User: A tyrosine sits between two arginines in a loop of this target, a DUF3658 domain-containing protein from Pantoea. A nanobody faces that loop and the neighboring helices.

Target: MMNFKTSIDIDEATCQEMILKECTHEWTSVTYIVADVMTETLEKYGKMEGDLAIEERLKYLASIGLIEIDDPSQRYGRYNVRLSKAYRTK

Starting nanobody: EVQLAESGGGLVEPGGSLRLSCAASGRIDGIFLMGWGRQAPGKQRELVATISLGGRIWYVDSVKGRFTISRDNAKNTVYLQMNSLKPEDTAVYYCNAYYLLGGGPADESWGQGTQVTVSS

The predicted pose of the binder on its target:
């Protein structure tokens, strides 16, 4: 089995930008976001970044108010996310 | 847990086509990424194509324009349409899935493989 990891190989700011680019102002399952970012890292760097590492960056973005989580008490894969109303995408 | 069953491999002449299928069963509600890898004799396994739950697709460069991945959500099945096959495509092809089991760490599953041989 592939082992998912909690530490990130790519630059943290780059991962955070990918997450924000994939999010919209509509509630979306966290696994949709994570899967799309994993695919983008494979595209750009030839290797998929770990899903737990991506989730950690996503939770950081939520902690600083750029992303909302609908139920922060839920386990990984069981919650939805969206861009904060204050955040403007490019 | 998730079980993956591949089919559709075989022997084909260069330039021919094959369609691989992979049916997922078991605890499939947590699958968020599926794909295909291949392993040629004496080589390491390589990813060939992936498709995310949201529909984002990736191909390794050597198959772009020749292979197409697709997904039938109703059947929990992914397909790999392989056109313009070359001897270099000869390998065992494995389906894979990334999935969650109730909020624990994600896991990865691979099928048993199906042989594709491209030879005159």
């Amino acid at each position: 089995m592939m082992n998912f990891k909690t530490s990130i190989d790519i630059d943290e700011a780059t991962c955070q930008e990918m997450i924000l680019k994939e999010c919209t102002h509509e509630w979306t399952s966290v696994t949709y976001i994570v899967a799309d970012v994993m695919t983008e890292t494979l595209e750009k760097y030839g290797k998929m970044e770990g899903d737990l590492a991506i989730e950690e960056r996503l939770k950081y973005l939520a902690s600083i108010g750029l992303i909302e989580i609908d139920d922060p008490s839920q386990r990984y894969g069981r919650y939805n996310v969206r861009l904060s109303k204050a955040y403007r995408t490019k | 847990e998730v079980q993956l069953a591949e089919s559709g491999g075989g022997l084909v002449e260069p330039g021919g086509s094959l369609r691989l299928s992979c049916a997922a069963s078991g605890r499939i509600d947590g699958i968020f990424l599926m794909g295909w890898g291949r392993q040629a004799p004496g080589k390491q396994r390589e990813l060939v194509a992936t498709i995310s739950l949201g529909g984002r697709i990736w191909y390794v460069d050597s198959v772009k324009g020749r292979f197409t991945i697709s997904r039938d959500n109703a059947k929990n099945t992914v397909y790999l349409q392989m056109n313009s096959l070359k001897p270099e495509d000869t390998a065992v092809y494995y389906c894979n899935a990334y999935y969650l089991l109730g909020g624990g760490p994600a896991d990865e599953s691979w099928g048993q493989g199906t042989q594709v041989t491209v030879s005159s």

How are substitutions judged?

Reply: Structures and outcomes are all computed, not measured, and reflect how a structure prediction model rates each interface. Each variant is compared with the best design so far. Numbering runs sequentially along each chain; substituted residues are the nanobody's, and their contact partners are the target's.

User: What about R56H/Y98R? In CDR2, R56 forms salt bridges with E22 and E43; in CDR3, Y98 lies against F4, M38 and M48.

Reply: It ranks far lower, with no reliable binding mode. Histidine probably cannot span the acidic patch, while arginine brings charge to a greasy one.

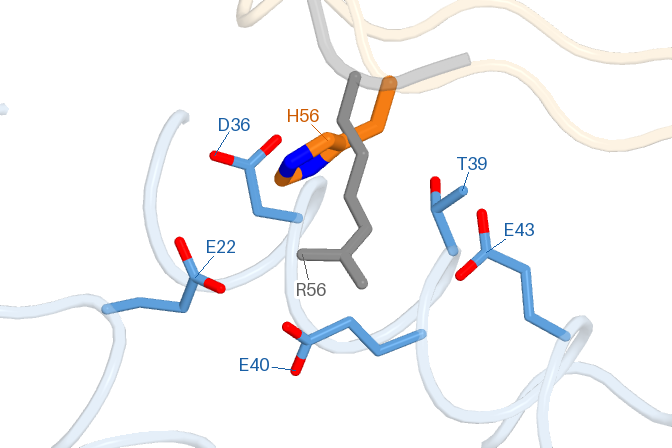
R56H near target E22, D36 and E43, with the old side chain gray, the new one orange and target residues blue. These views use one predicted model apiece and draw its polar contacts as dashes; some don't hold up in repeat predictions, and the text doesn't count them.

User: F32Q/L100Q/G103L? F32 in CDR1 touches T31 and A35, L100 touches Y76, and G103 grazes R75.

Reply: The modelled interaction gets weaker. Q32 hydrogen-bonds to Y76, Q100 still touches it, and L103 meets R75. The glutamines may be poor replacements for nonpolar packing.

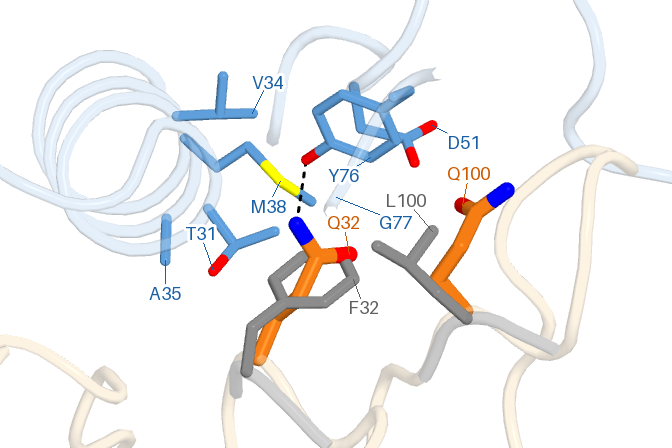
F32Q/L100Q near target T31, A35 and Y76.

User: W58M/D107F? W58 rests on L42 and E43; D107 has no consistent partner.

Reply: This comes out behind in the prediction. M58 keeps both neighbors and F107 reaches M2, but the nanobody shifts, losing contacts with T31 and A35. Methionine may cover the helix less well than tryptophan.

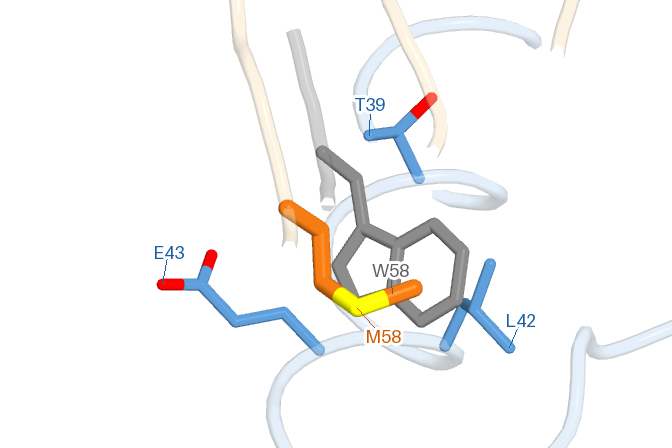
W58M near target L42 and E43.

User: L100I/A106S? L100 sits against Y76, and A106 hardly reaches D51.

Reply: It ranks higher, so both substitutions carry forward. In a shifted pose, I100 touches T31, Y76 and G77, while S106 hydrogen-bonds to D51 and touches Y76. Either could help seat CDR3.

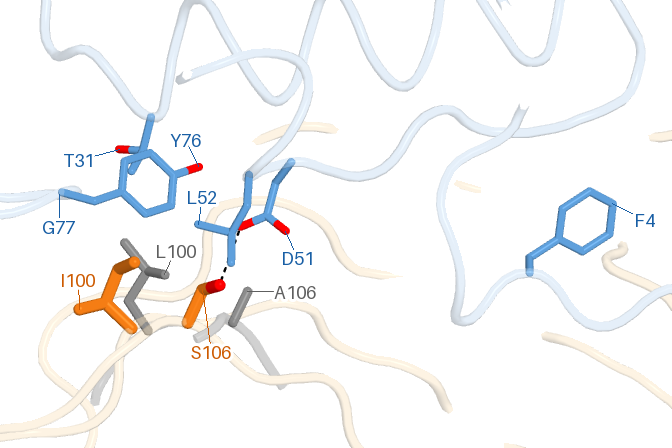
L100I/A106S near target T31, D51 and Y76.

User: L33Y/S52L? L33 contacts M38 and M48; S52 sits against A35 and hydrogen-bonds to D36.

Reply: It is expected to be a much weaker binder. The nanobody moves, putting Y33 on F4 and L52 on M48. Both may be too bulky, and leucine cannot make serine's hydrogen bond.

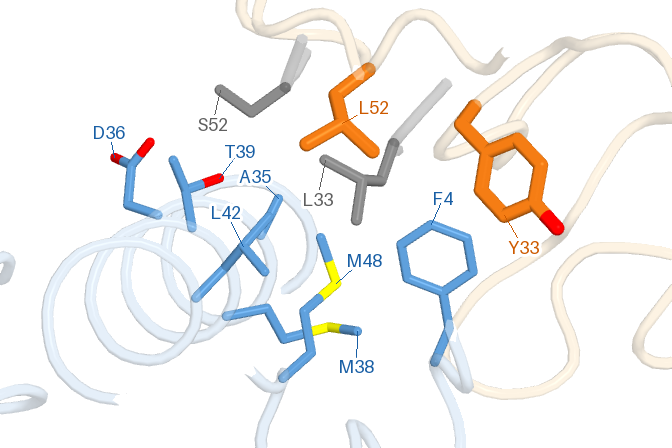
L33Y/S52L near target F4, D36 and M48.

User: L33Y/Y98R? Both existing residues touch M38 and M48.

Reply: The prediction puts it far behind. The pose slides, leaving Y33 on M48 and R98 on M2. Extra bulk and charge probably suit this methionine-rich surface poorly.

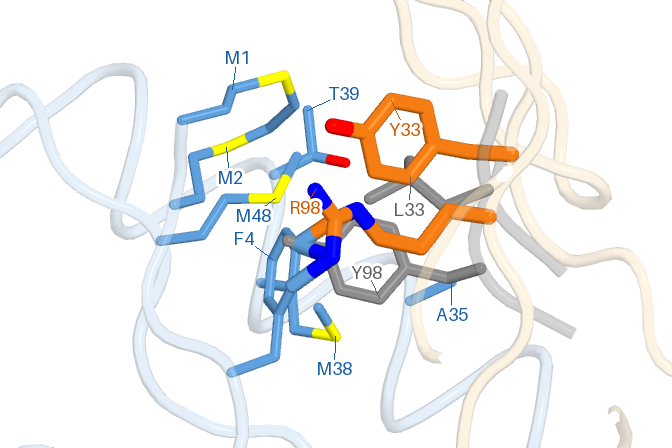
L33Y/Y98R near target M2, M38 and M48.

User: S52Y/Y98S? That replaces the serine bonded to D36 and the tyrosine on M38 and M48.

Reply: It ranks lower and docks differently, with Y52 on M48 and S98 on F4. Plausibly, one position is overfilled and the other underfilled.

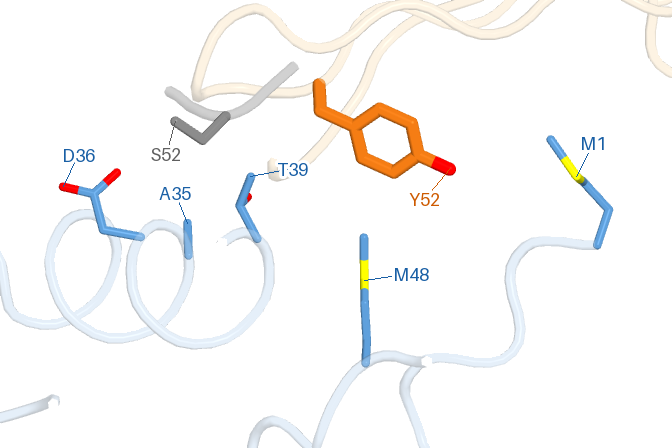
S52Y near target A35, D36 and M48.

User: D29L/F32L/L53I? D29 pairs with R75 and R78, F32 touches T31, A35 and D51, and L53 skims T31 and A35.

Reply: The modelled interaction gets stronger, and all three are kept. L29 lies against G77 and R78, L32 retains T31 and A35, and I53 reaches Y32. The nanobody's Y98 also gains a hydrogen bond to D51. Better shape fit may outweigh the lost salt bridges.

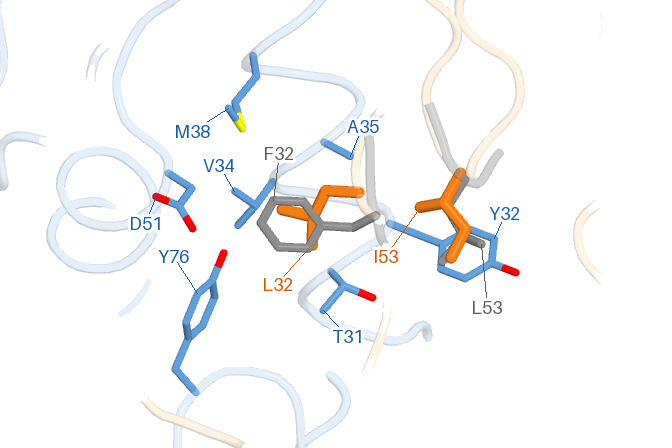
F32L/L53I near target T31, Y32 and A35.

User: L33I/G54S/G103D? L33 contacts A35, M38 and M48; G54 is barely within reach of Y32 and D36, as G103 is of R75.

Reply: This comes out ahead in the prediction and becomes the best design so far. I33 touches F4, A35 and M48, while S54 meets Y32 and hydrogen-bonds to D36. The nanobody's R56 adds a salt bridge with E40. D103 only grazes R75, so the other two seem likelier contributors.

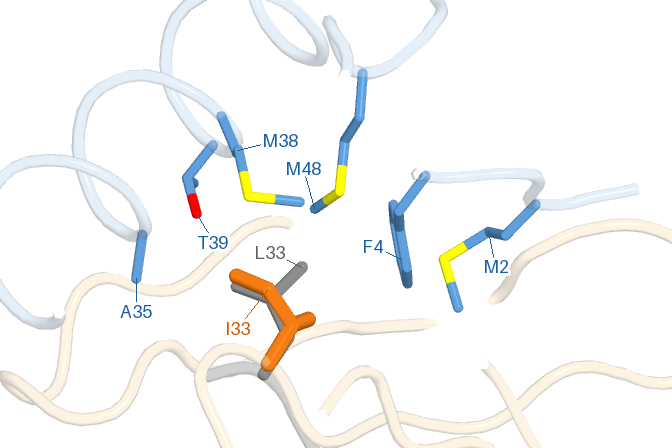
L33I near target F4, A35 and M48.

User: L29E/I57K/Y98F? L29 touches G77 and R78, I57 brushes E43, and Y98 contacts F4 and M38 and hydrogen-bonds to D51.

Reply: It ranks about level and is not adopted. E29 pairs with R78, K57 stays peripheral, and F98 keeps the ring's packing. That suggests the ring matters more than its hydroxyl.

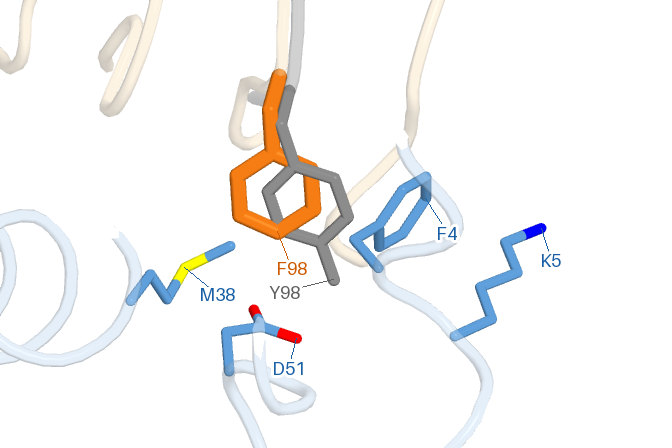
Y98F near target F4, M38 and D51.

User: L29F/I53N/G102S? L29 lies on G77 and R78, I53 on Y32, and G102's backbone bonds to R75 and R78.

Reply: Predicted binding is essentially unchanged, so nothing carries forward. F29 and N53 keep those neighbors, N53 adds a hydrogen bond to T31, and S102 retains the R78 bond. These positions appear fairly tolerant.

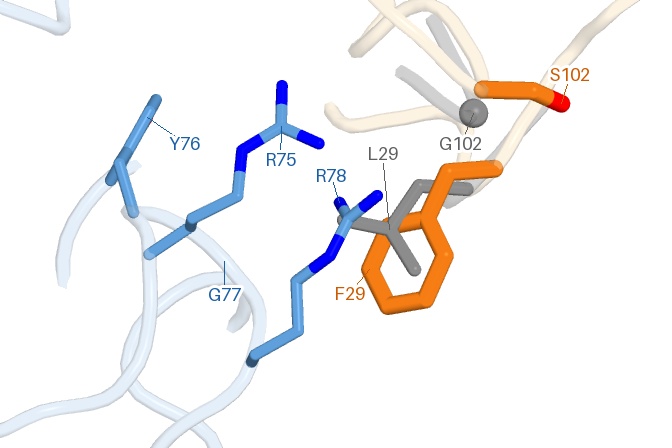
L29F/G102S near target R75, G77 and R78.

User: W58F/I100A/D103E? W58 covers L42 and E43, I100 touches Y76, and D103 skirts R75.

Reply: The modelled interaction gets much weaker. F58 keeps its neighbors, but A100 loses Y76 and E103 finds no lasting partner. Shrinking two packing residues together is the likely cost.

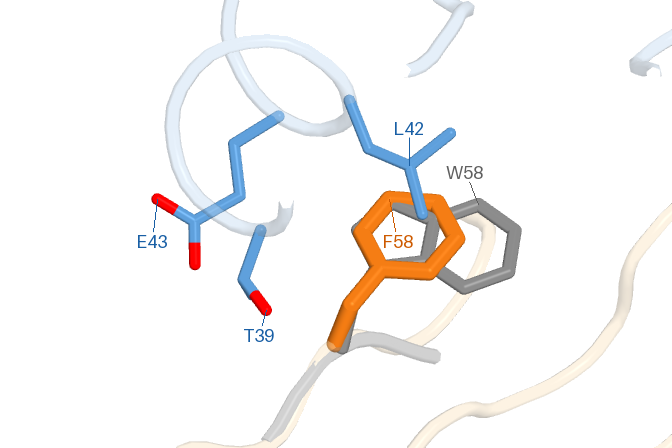
W58F near target L42 and E43.

User: I53K/S54G/W58Y? I53 and S54 touch Y32, S54 bonds to D36, and W58 lies on L42 and E43.

Reply: It is expected to be a weaker binder. K53 hydrogen-bonds to T31 and Y58 keeps its neighbors, but G54 gives up the D36 bond. That loss or the smaller ring could be responsible.

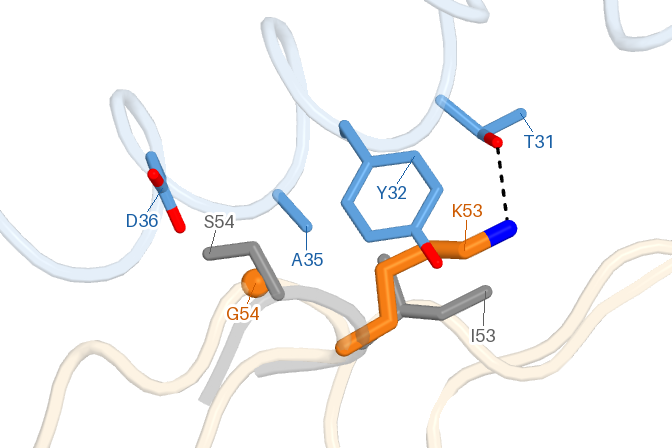
I53K/S54G near target T31, Y32 and D36.

User: S52L/R56Q/L101V? S52 bonds to D36, R56 to E22, E40 and E43, and L101's backbone to R75.

Reply: It ranks far lower, and the model cannot place it confidently. Removing both a hydrogen-bond donor and a positive charge probably leaves CDR2 mismatched with the acidic helices.

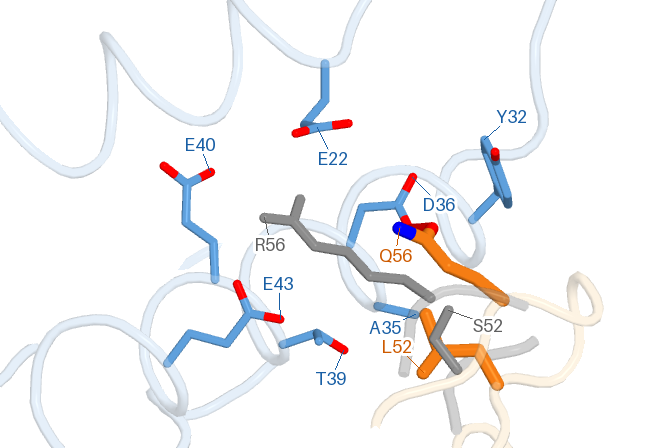
R56Q/S52L near target E22, D36, E40 and E43.

User: L29D/I53L/S54G? L29 contacts G77 and R78, I53 contacts Y32, and S54 bonds to D36.

Reply: These reversions fall behind in the prediction. D29 pairs with R78, L53 moves to T31, and G54 hardly makes contact. Losing the hold on Y32 and D36 may explain it, though CDR3 also drops backbone bonds to the target's arginines.

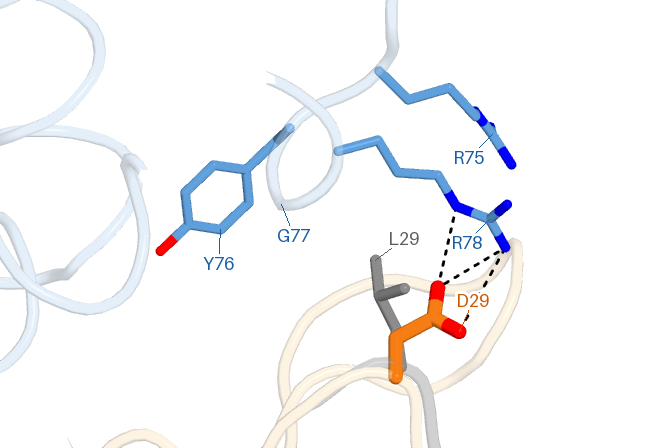
L29D near target R75 and R78.

User: I33Y/Y98E/L101Y? I33 touches F4, A35 and M48, Y98 touches F4, M38 and D51, and L101's backbone bonds to R75.

Reply: A much weaker binder is expected. The pose shifts, Y33 keeps only M48, and Y101 has no stable contact. E98 sits near D51, where like charges probably repel.

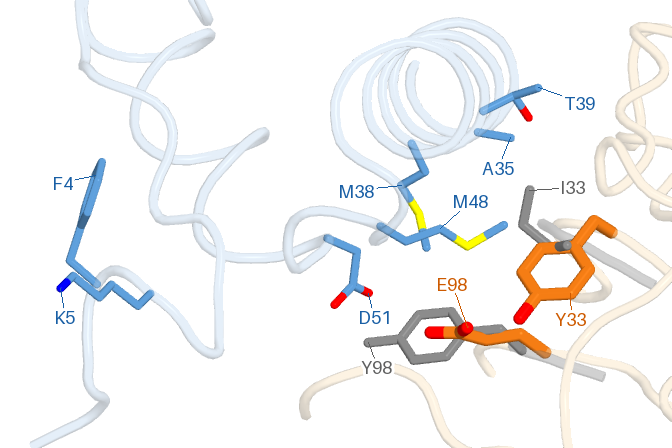
Y98E/I33Y near target F4, M48 and D51.

User: L29D/L32F/S54G? L29 rests on G77 and R78, L32 on T31, V34 and A35, and S54 bonds to D36.

Reply: The prediction leaves it far behind. D29 has no steady partner, F32 moves to A35 and M38, and G54 loses the bond. CDR3 also loses backbone bonds to R75 and R78, perhaps because the larger ring unsettles neighboring loops.

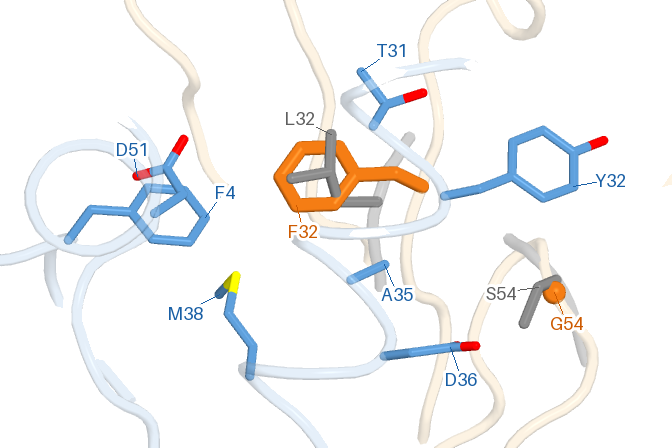
L32F/S54G near target A35, D36 and M38.

User: I33F/G104A? I33 sits among F4, A35 and M48; G104's backbone bonds to R75.

Reply: It ranks much lower. F33 adds M38, but A104 loses R75 and the nanobody's S52 loses A35 and D36. The ring may act as a wedge, consistent with the tyrosine variants there.

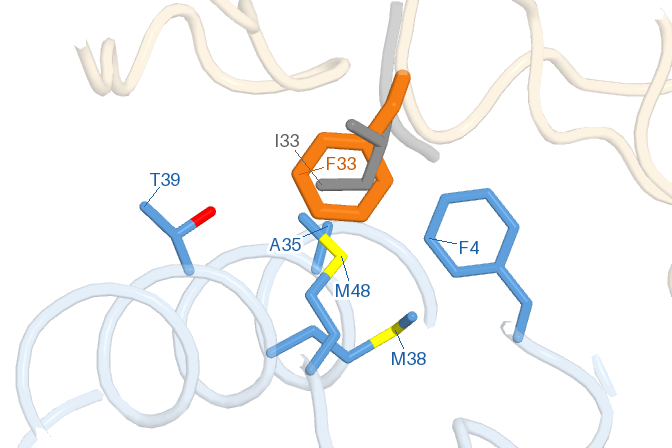
I33F near target F4, A35, M38 and M48.

User: G102I/G104N? Both glycine backbones bond to R75, and G102's also to R78.

Reply: The modelled interaction stays about the same, so neither is kept. Both new residues still bond to R75, presumably because backbone bonds can survive side-chain changes.

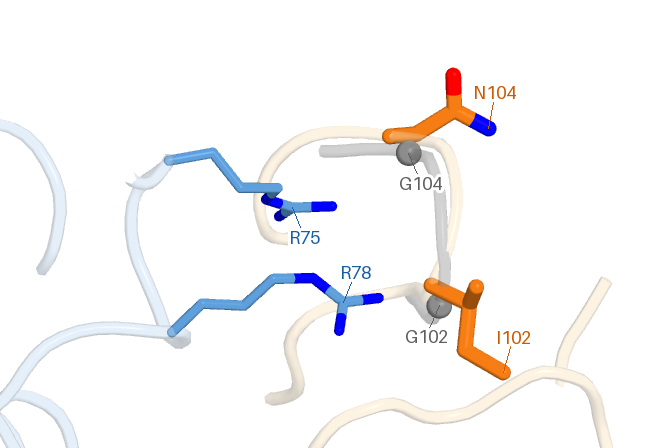
G102I/G104N near target R75 and R78.

User: Which design is best overall, and what does this target want?

Reply: The best carries D29L/F32L/L33I/L53I/G54S/L100I/G103D/A106S. It ranks far higher than the start, with a confidently predicted interface.

Final nanobody: EVQLAESGGGLVEPGGSLRLSCAASGRILGILIMGWGRQAPGKQRELVATISISGRIWYVDSVKGRFTISRDNAKNTVYLQMNSLKPEDTAVYYCNAYYILGDGPSDESWGQGTQVTVSS

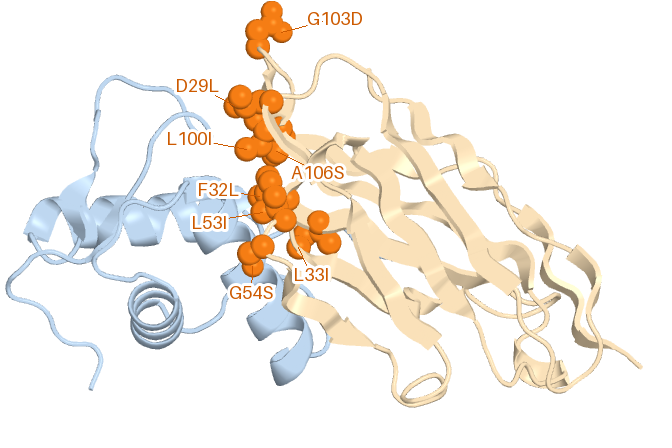
The final complex, target pale blue and nanobody pale orange, with side chains that differ from the start as orange spheres.

No substitution was tested alone, so individual roles are inferred. Against the target's acidic helices, the predictions favor R56 for E22, E40 and E43, serines at 52 and 54 for D36, and W58 over L42. On the nonpolar surface, they favor branched aliphatic residues at 32 and 33 and an aromatic ring at 98. I100 suits the target's Y76, S106 bonds to D51, and the CDR3 backbone engages R75 and R78, while nanobody positions 29, 53 and 102 allow some variety. The predictions argue against rings at 33, bulk at 52, charge at 98, smaller residues at 54, 58 or 100, and losing the arginine at 56.